One aspartate stands out on this target, a GAD-like domain-containing protein from Actinomyces. It sits in an acidic patch of loops, facing arginine, lysine and asparagine side chains from our binder, a nanobody. Nearby lies a stretch rich in aromatic and other nonpolar residues.

Target: FGFDGFGQGRSWITDPVEWAPVVDAWLEGIDLPFPPQRWHCIARTTLGTMRLWGEISGPALDIDVIDGAIYPNASEAEDMTDPVVRERSGCINFTDPLEDLDDDEVTGRPLAVEGIERLGVPGADEVLGFVPPLSFGGQVSADRLSVQKAVPYLVGLAQSTPRYLGMDFMAAWGGA

Starting binder: EVQLVESGGGLVQAGGSLRLSCVASGIALSTYRQAWYRQPPGNERDWVATINGERTRYADSVKGRFTVSRDNAKNTLYLQMNSLEPEDTATYYCWDKFTKIWGQGTLVTVSS

Structure prediction before any mutation:
Amino acid sequence: FGFDGFGQGRSWITDPVEWAPVVDAWLEGIDLPFPPQRWHCIARTTLGTMRLWGEISGPALDIDVIDGAIYPNASEAEDMTDPVVRERSGCINFTDPLEDLDDDEVTGRPLAVEGIERLGVPGADEVLGFVPPLSFGGQVSADRLSVQKAVPYLVGLAQSTPRYLGMDFMAAWGGA
Amino acid sequence: EVQLVESGGGLVQAGGSLRLSCVASGIALSTYRQAWYRQPPGNERDWVATINGERTRYADSVKGRFTVSRDNAKNTLYLQMNSLEPEDTATYYCWDKFTKIWGQGTLVTVSS
Repeated sequence: FGFDGFGQGRSWITDPVEWAPVVDAWLEGIDLPFPPQRWHCIARTTLGTMRLWGEISGPALDIDVIDGAIYPNASEAEDMTDPVVRERSGCINFTDPLEDLDDDEVTGRPLAVEGIERLGVPGADEVLGFVPPLSFGGQVSADRLSVQKAVPYLVGLAQSTPRYLGMDFMAAWGGA
Repeated sequence: EVQLVESGGGLVQAGGSLRLSCVASGIALSTYRQAWYRQPPGNERDWVATINGERTRYADSVKGRFTVSRDNAKNTLYLQMNSLEPEDTATYYCWDKFTKIWGQGTLVTVSS
């Protein structure tokens, strides 16, 4: 689960037990459009974007830690009500790549790609993160990234970043 | 088809104000990150302002003078530009993070 394909960032399968504090911190205070349930981080990217698996709803949440946005996908949760789809989705969820979507505001190039060029590929317990966090101001630029220990960095980031429930991923395409 | 269409540019005297609009179709802007960029004549494109949910960020050169906002009911992004300076002369573009779509731009010329 490294960089795969031109222009895409890298993703890692995550240990849900190790990452539980991150999930708790990022979902704290967020009124999700799903039944109450436990959520587990099952994948993350170079910049720390995460895919979460709900015990009822399956892979129905992505978290963009750069923007502080938590994106539900109700169509994924609806698929989980079909027992056949529920079992298959646990096996095939990784066919939809989890991506770092940010471009560098100075260069216009993919931020994760530039981060890796400057800092190297982060290890399995590391992410590339802004220090200080973007909530303190400044541009989204690879010059401001550093290698960080993933779990403690992302827990701290949740506390310093305003977090939002985003529009359902599929609903956005039918807008305006 | 997803489109972003900027308008509101024009010629303005230094110290004046303009409001730019970016109307989106084919995608809802409401909770995703959008940004304004500008490209001065003969120069590279520069970041100006970002809106992400209700949070906004600004380049140092425009902070305090420009305000980005969004009207979700109209699916429209705005850039209010006050106290304009000749250095603000540029083509202004809106951009959506989710689709990576750019608008075609609207020219702002600030005369001294």

That aspartate is target D67, with both chains numbered sequentially and no antibody scheme applied. All structures and outcomes here are computed, and none has been confirmed by experiment. Each candidate is made from, and compared with, the best design so far, which we call the reference.

## Position 97

Would K97->R, in CDR3, leave the binder holding the target any differently?

Result: Yes, more weakly, by prediction. Binder K97 forms salt bridges with target D64, D67 and D102 and rests against L101. With arginine, the complex cannot be modelled reliably. The charge is unchanged, so we may infer that lysine's compact tip suits this acidic cluster better than a broad guanidinium.

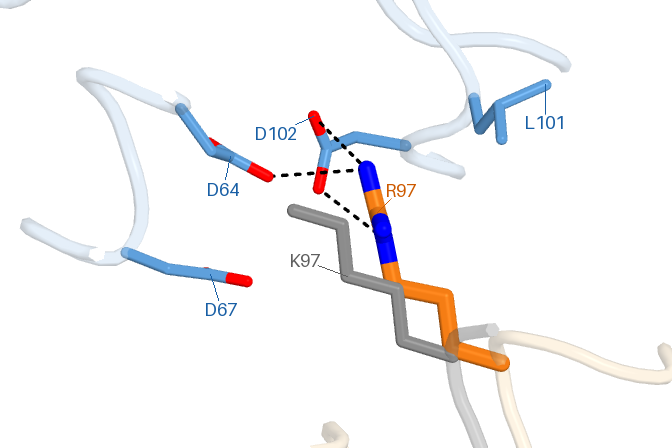
K97->R beside target D64, D67, L101 and D102, with the old side chain gray, the new one orange and target residues blue. These views use one predicted model apiece and draw its polar contacts as dashes; the text counts only contacts that most of the models share.

## Position 30

Plainly put, does S30->G, in CDR1, help or harm predicted binding?

Result: It helps, and becomes the reference. Serine and glycine both merely graze target M167, so direct contact explains little. Elsewhere, binder Y32 gains packing on target F169, and binder K100 a hydrogen bond to target L101's backbone. Glycine's flexibility may let the loop settle differently.

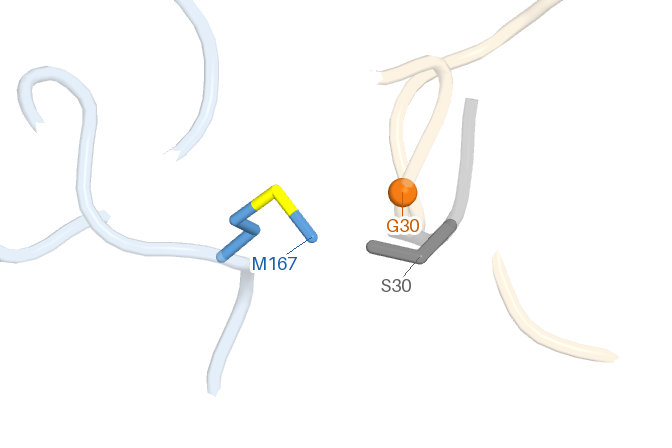
S30->G near target M167.

## Position 57

A quick one: does R57->E, in CDR2, make the binder bind better?

Result: No, predicted binding is worse. Binder R57 pairs with target E105, whereas glutamate only brushes target G137 and G138. Binder R33 picks up E105 amid other contact changes, but these do not compensate. An acid facing an acid is the likely problem.

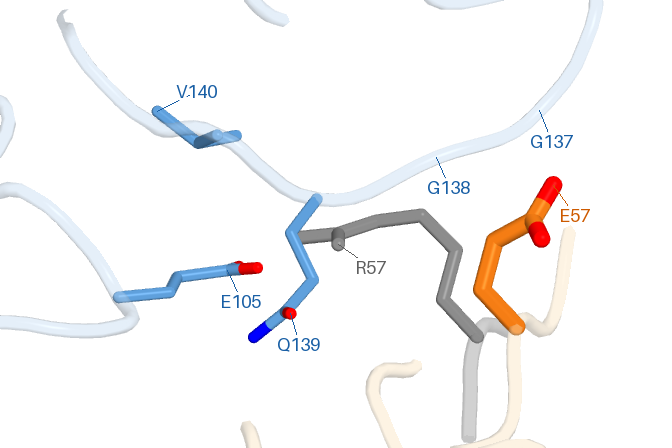
R57->E with target E105, G137, G138, Q139 and V140.

## Position 52

What does N52->Q, in CDR2, bring to predicted binding?

Result: Decline. Both amides lie against target D67 and hydrogen-bond to its backbone. Binder R33 and K97 even gain contacts, but binder G53 loses its backbone hydrogen bond to target Y164. Perhaps the extra methylene nudges CDR2 out of place.

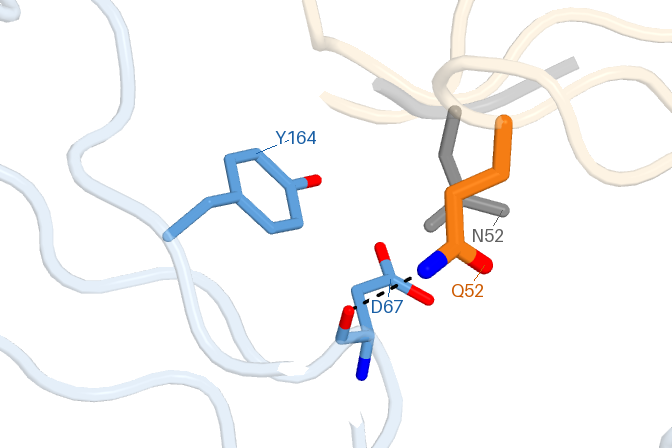
N52->Q with target D67 and Y164.

## Position 31

Where does T31->N, in CDR1, stand relative to the reference?

Result: Ahead in predicted binding, so it is carried forward. Threonine hydrogen-bonds through its backbone to target Y164 and also bonds to target M167's backbone. Asparagine keeps both links, adds one to target L165's backbone, and packs against Y164 and G166. Its amide, both donor and acceptor, seems well matched to this exposed main chain.

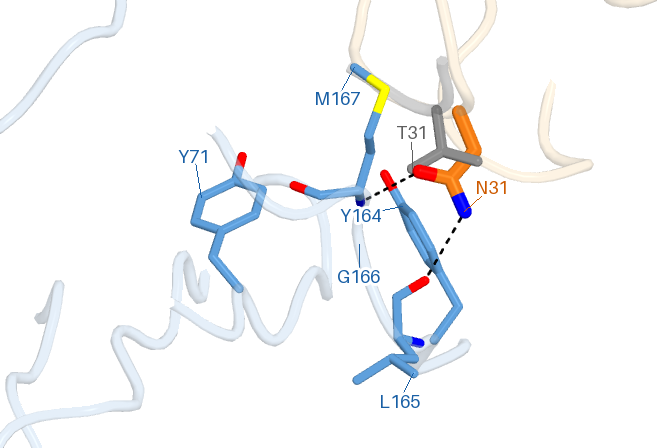
T31->N with target Y71 and Y164 through M167.

## Positions 31, 32 and 33

We want a binder at least as good as the reference. Does N31->K/Y32->L/R33->M, all in CDR1, clear that bar?

Result: No, its predicted binding falls far short. No dependable pose emerges. The swaps remove the amide that bonds to the target backbone, the ring lying on target Y71 and M167, and the charge paired with target D67 and D102. This candidate cannot tell us which matters most.

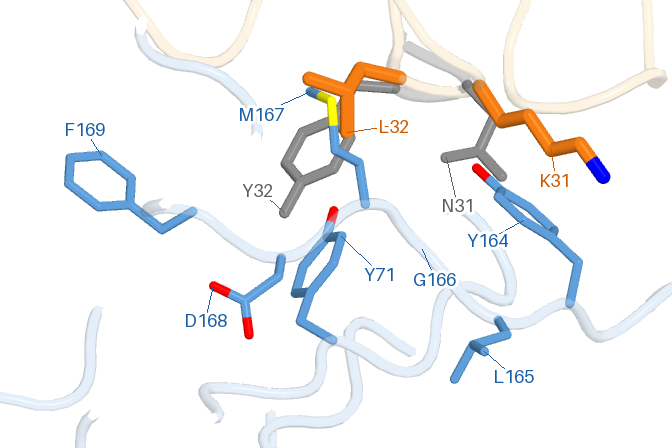
Y32->L and N31->K, laid onto the earlier design's pose, with target Y71 and Y164 through F169.

## Position 53

Would G53->R, in CDR2, change how the binder holds the target?

Result: Yes, it is predicted to bind far more weakly. Glycine's backbone hydrogen-bonds to target Y164, while the arginine candidate has no trustworthy pose to inspect. A long, charged side chain may be hard to accommodate beside that ring.

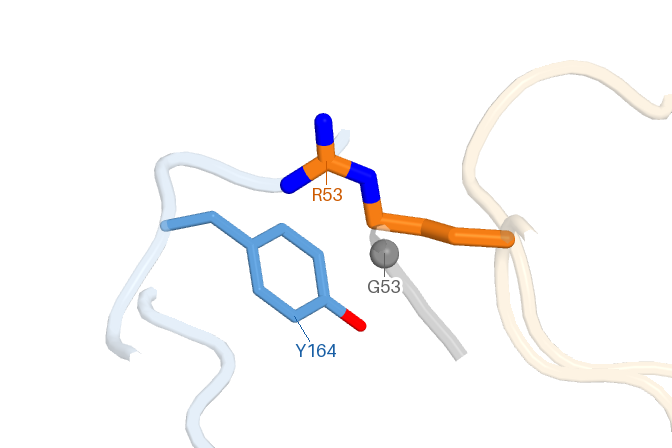
G53->R near target Y164.

## Position 53 again

Does G53->N help or harm predicted binding?

Result: It helps, giving a new reference. Asparagine trades glycine's backbone hydrogen bond for packing against target Y164. Binder N52 now packs there too, and binder K97 settles against target D67. A short, neutral side chain apparently uses space that arginine cannot.

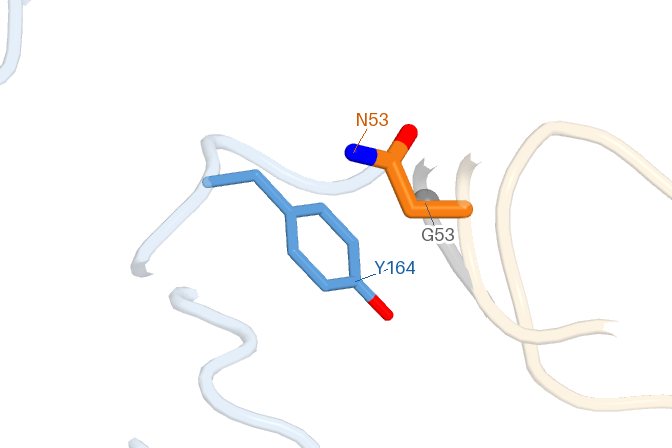
G53->N near target Y164.

## Position 100

Does K100->R, in CDR3, improve binding?

Result: No, predicted binding stays about the same, and lysine remains. Lysine pairs with target D103 and hydrogen-bonds to target L101's backbone. Arginine gives up both and pairs with target E99, while still packing on L101. This loop seems to offer either base an acidic partner.

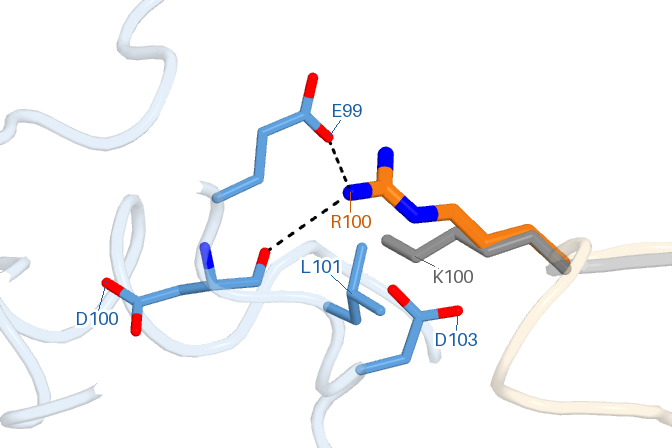
K100->R with target E99, D100, L101 and D103.

## Position 31 again

What verdict describes the predicted effect of N31->M?

Result: Decline. Asparagine's hydrogen bonds and packing along target Y164 to M167 vanish, and methionine finds no lasting contact. Binder N52 also stops packing on Y164. A nonpolar side chain presumably cannot satisfy the backbone groups that the amide serves.

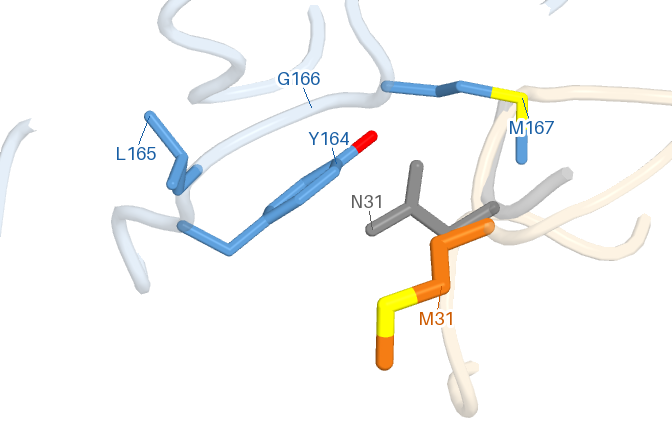
N31->M with target Y164, L165, G166 and M167.

## Position 28

Where does A28->M, in CDR1, stand against the reference?

Result: Level in predicted binding, so alanine stays. Both residues pack on target M167 and A172 and share a main-chain hydrogen bond with A172. Methionine also reaches target G175, but that added touch appears to be worth little.

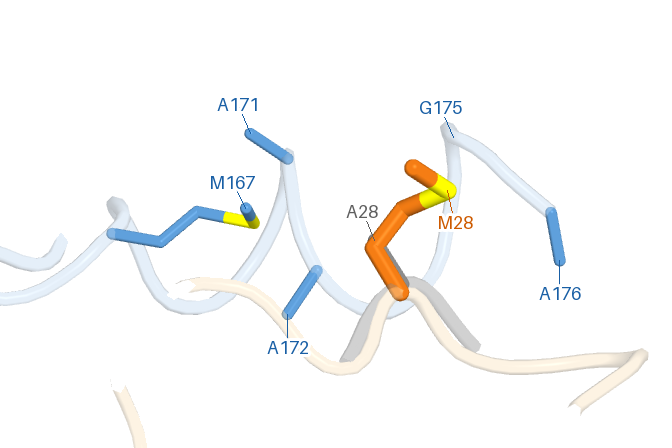
A28->M with target M167, A171, A172, G175 and A176.

## Position 33

Is R33->L, in CDR1, at least as good as the reference?

Result: No, it is predicted to fall far short. Binder R33 lies against target D67 and forms salt bridges with D67 and D102. With leucine, no reliable pose is found. The acidic patch probably needs this positive charge, and its loss alone might account for the earlier candidate containing R33->M.

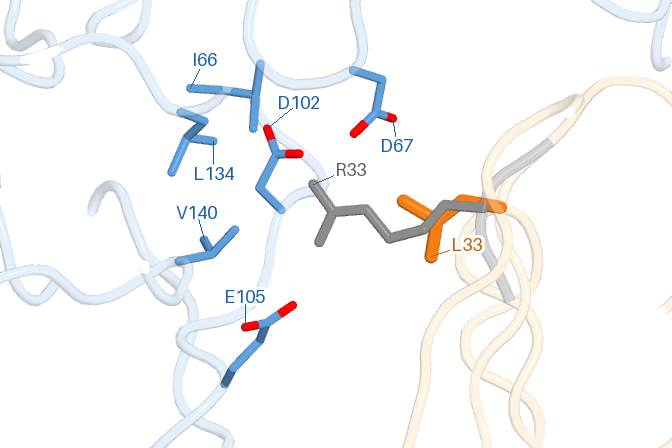
R33->L with target I66, D67, D102, E105, L134 and V140.

## Positions 26, 53 and 97

Would G26->Y/N53->V/K97->W, with a swap in each CDR, bind any differently?

Result: Yes, more weakly in the prediction. Binder G26 skims target A172, W173 and A176, but tyrosine makes no stable contact. Valine keeps the packing on target Y164 and adds G166. Tryptophan gives up lysine's salt bridges and lies against target Y71 and L101.

The pose shifts: binder R33 reaches target D64 and binder Y37 meets target D103, while binder I27 and A28 lose contacts with target A172 and M167. Losing lysine is a plausible cause, though no swap is isolated.

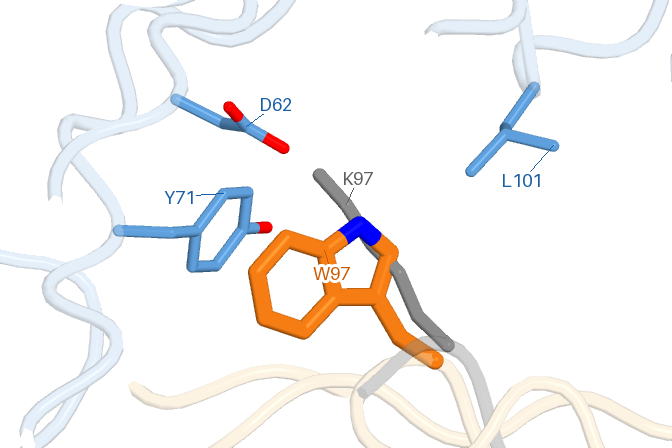
K97->W, with the old binder laid onto the new pose, beside target D62, Y71 and L101.

## Position 27

Does I27->M, in CDR1, help or harm predicted binding?

Result: Neither, really, and isoleucine stays. It packs on target A172, whereas methionine only grazes A172 and A176. Binder F98 gains packing on target L101 and binder K97 loses its packing on target D67, with little net effect.

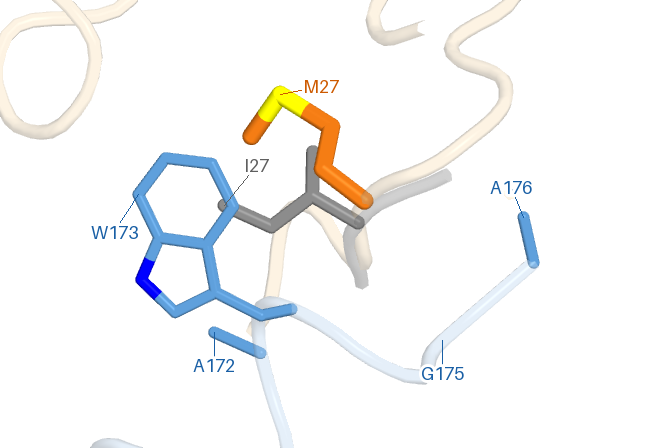
I27->M with target A172, W173, G175 and A176.

## Position 27 again

Does I27->L make the binder bind better?

Result: No, predicted binding is about the same, and the reference stands. Leucine rests on target A172 as isoleucine does. This position seems indifferent to the shape of a medium-sized nonpolar side chain.

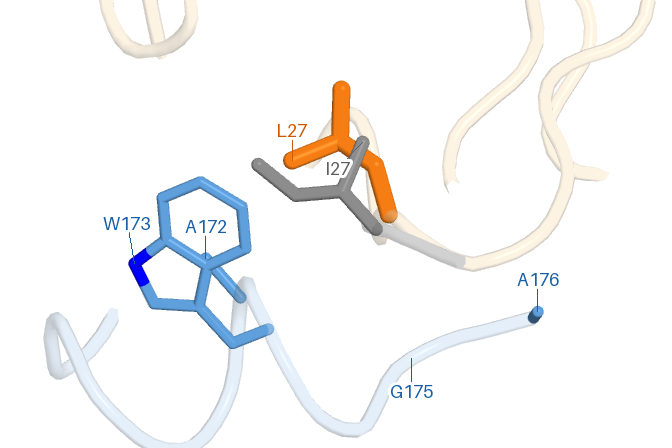
I27->L with target A172, W173, G175 and A176.

## Positions 32, 98 and 99

What does Y32->S/F98->Y/T99->H, across CDR1 and CDR3, bring to predicted binding?

Result: Improvement, and it becomes the reference. Binder Y32 packs on target Y71 and M167 and bonds to M167's backbone, whereas serine touches Y71 and F169. At 98, the ring exchanges target W173 for Y71 and keeps F169. At 99, a faint touch on W173 gives way to histidine packing on F169.

Binder V2 stops packing on target W173, and binder I27 and A28 lose their links to target A172. Shrinking residue 32 may make room for the CDR3 rings, but no single swap can take the credit.

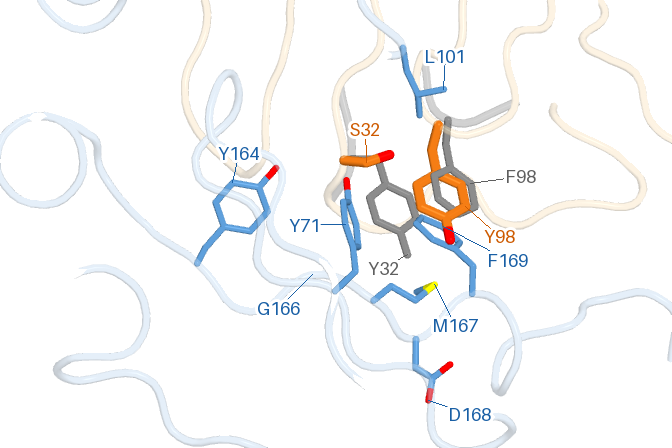
Y32->S and F98->Y with target Y71, L101, Y164 and G166 through F169.

## What the target wants

The best design overall carries S30->G/T31->N/Y32->S/G53->N/F98->Y/T99->H. It is predicted to bind far better than the start, with a confidently modelled interface.

Final binder: EVQLVESGGGLVQAGGSLRLSCVASGIALGNSRQAWYRQPPGNERDWVATINNERTRYADSVKGRFTVSRDNAKNTLYLQMNSLEPEDTATYYCWDKYHKIWGQGTLVTVSS

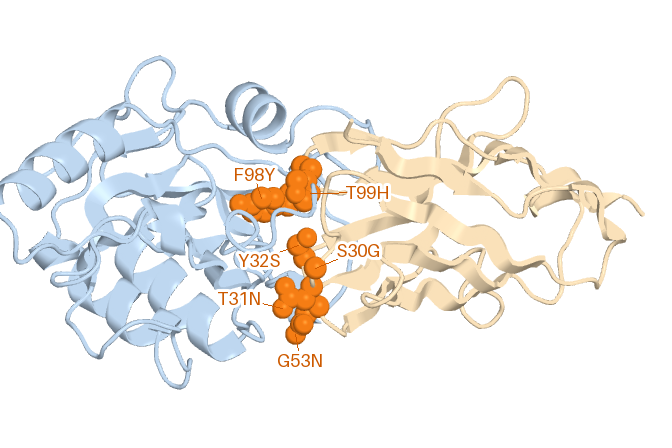
The whole final complex, target pale blue and binder pale orange, with side chains that differ from the start as orange spheres.

The predictions favor positive charges facing the target's acids: binder R33 at D67 and D102, K97 at D64, D67 and D102, and R57 at E105. Along target Y164 to M167 they favor short amides at binder 31, 52 and 53, with N52 also bonding to D67's backbone and glycine at nearby 30. At target Y71 and F169, they favor binder S32, Y98 and H99 as a set.

Binder 27 and 28 tolerate the nonpolar alternatives tried, and 100 accepts lysine or arginine. The predictions argue against a nonpolar residue at binder 33, an acid at 57, methionine at 31 and arginine at 53. Even the conservative swaps K97->R and N52->Q weaken predicted binding, so those positions appear to need the right length and shape as well as the right chemistry.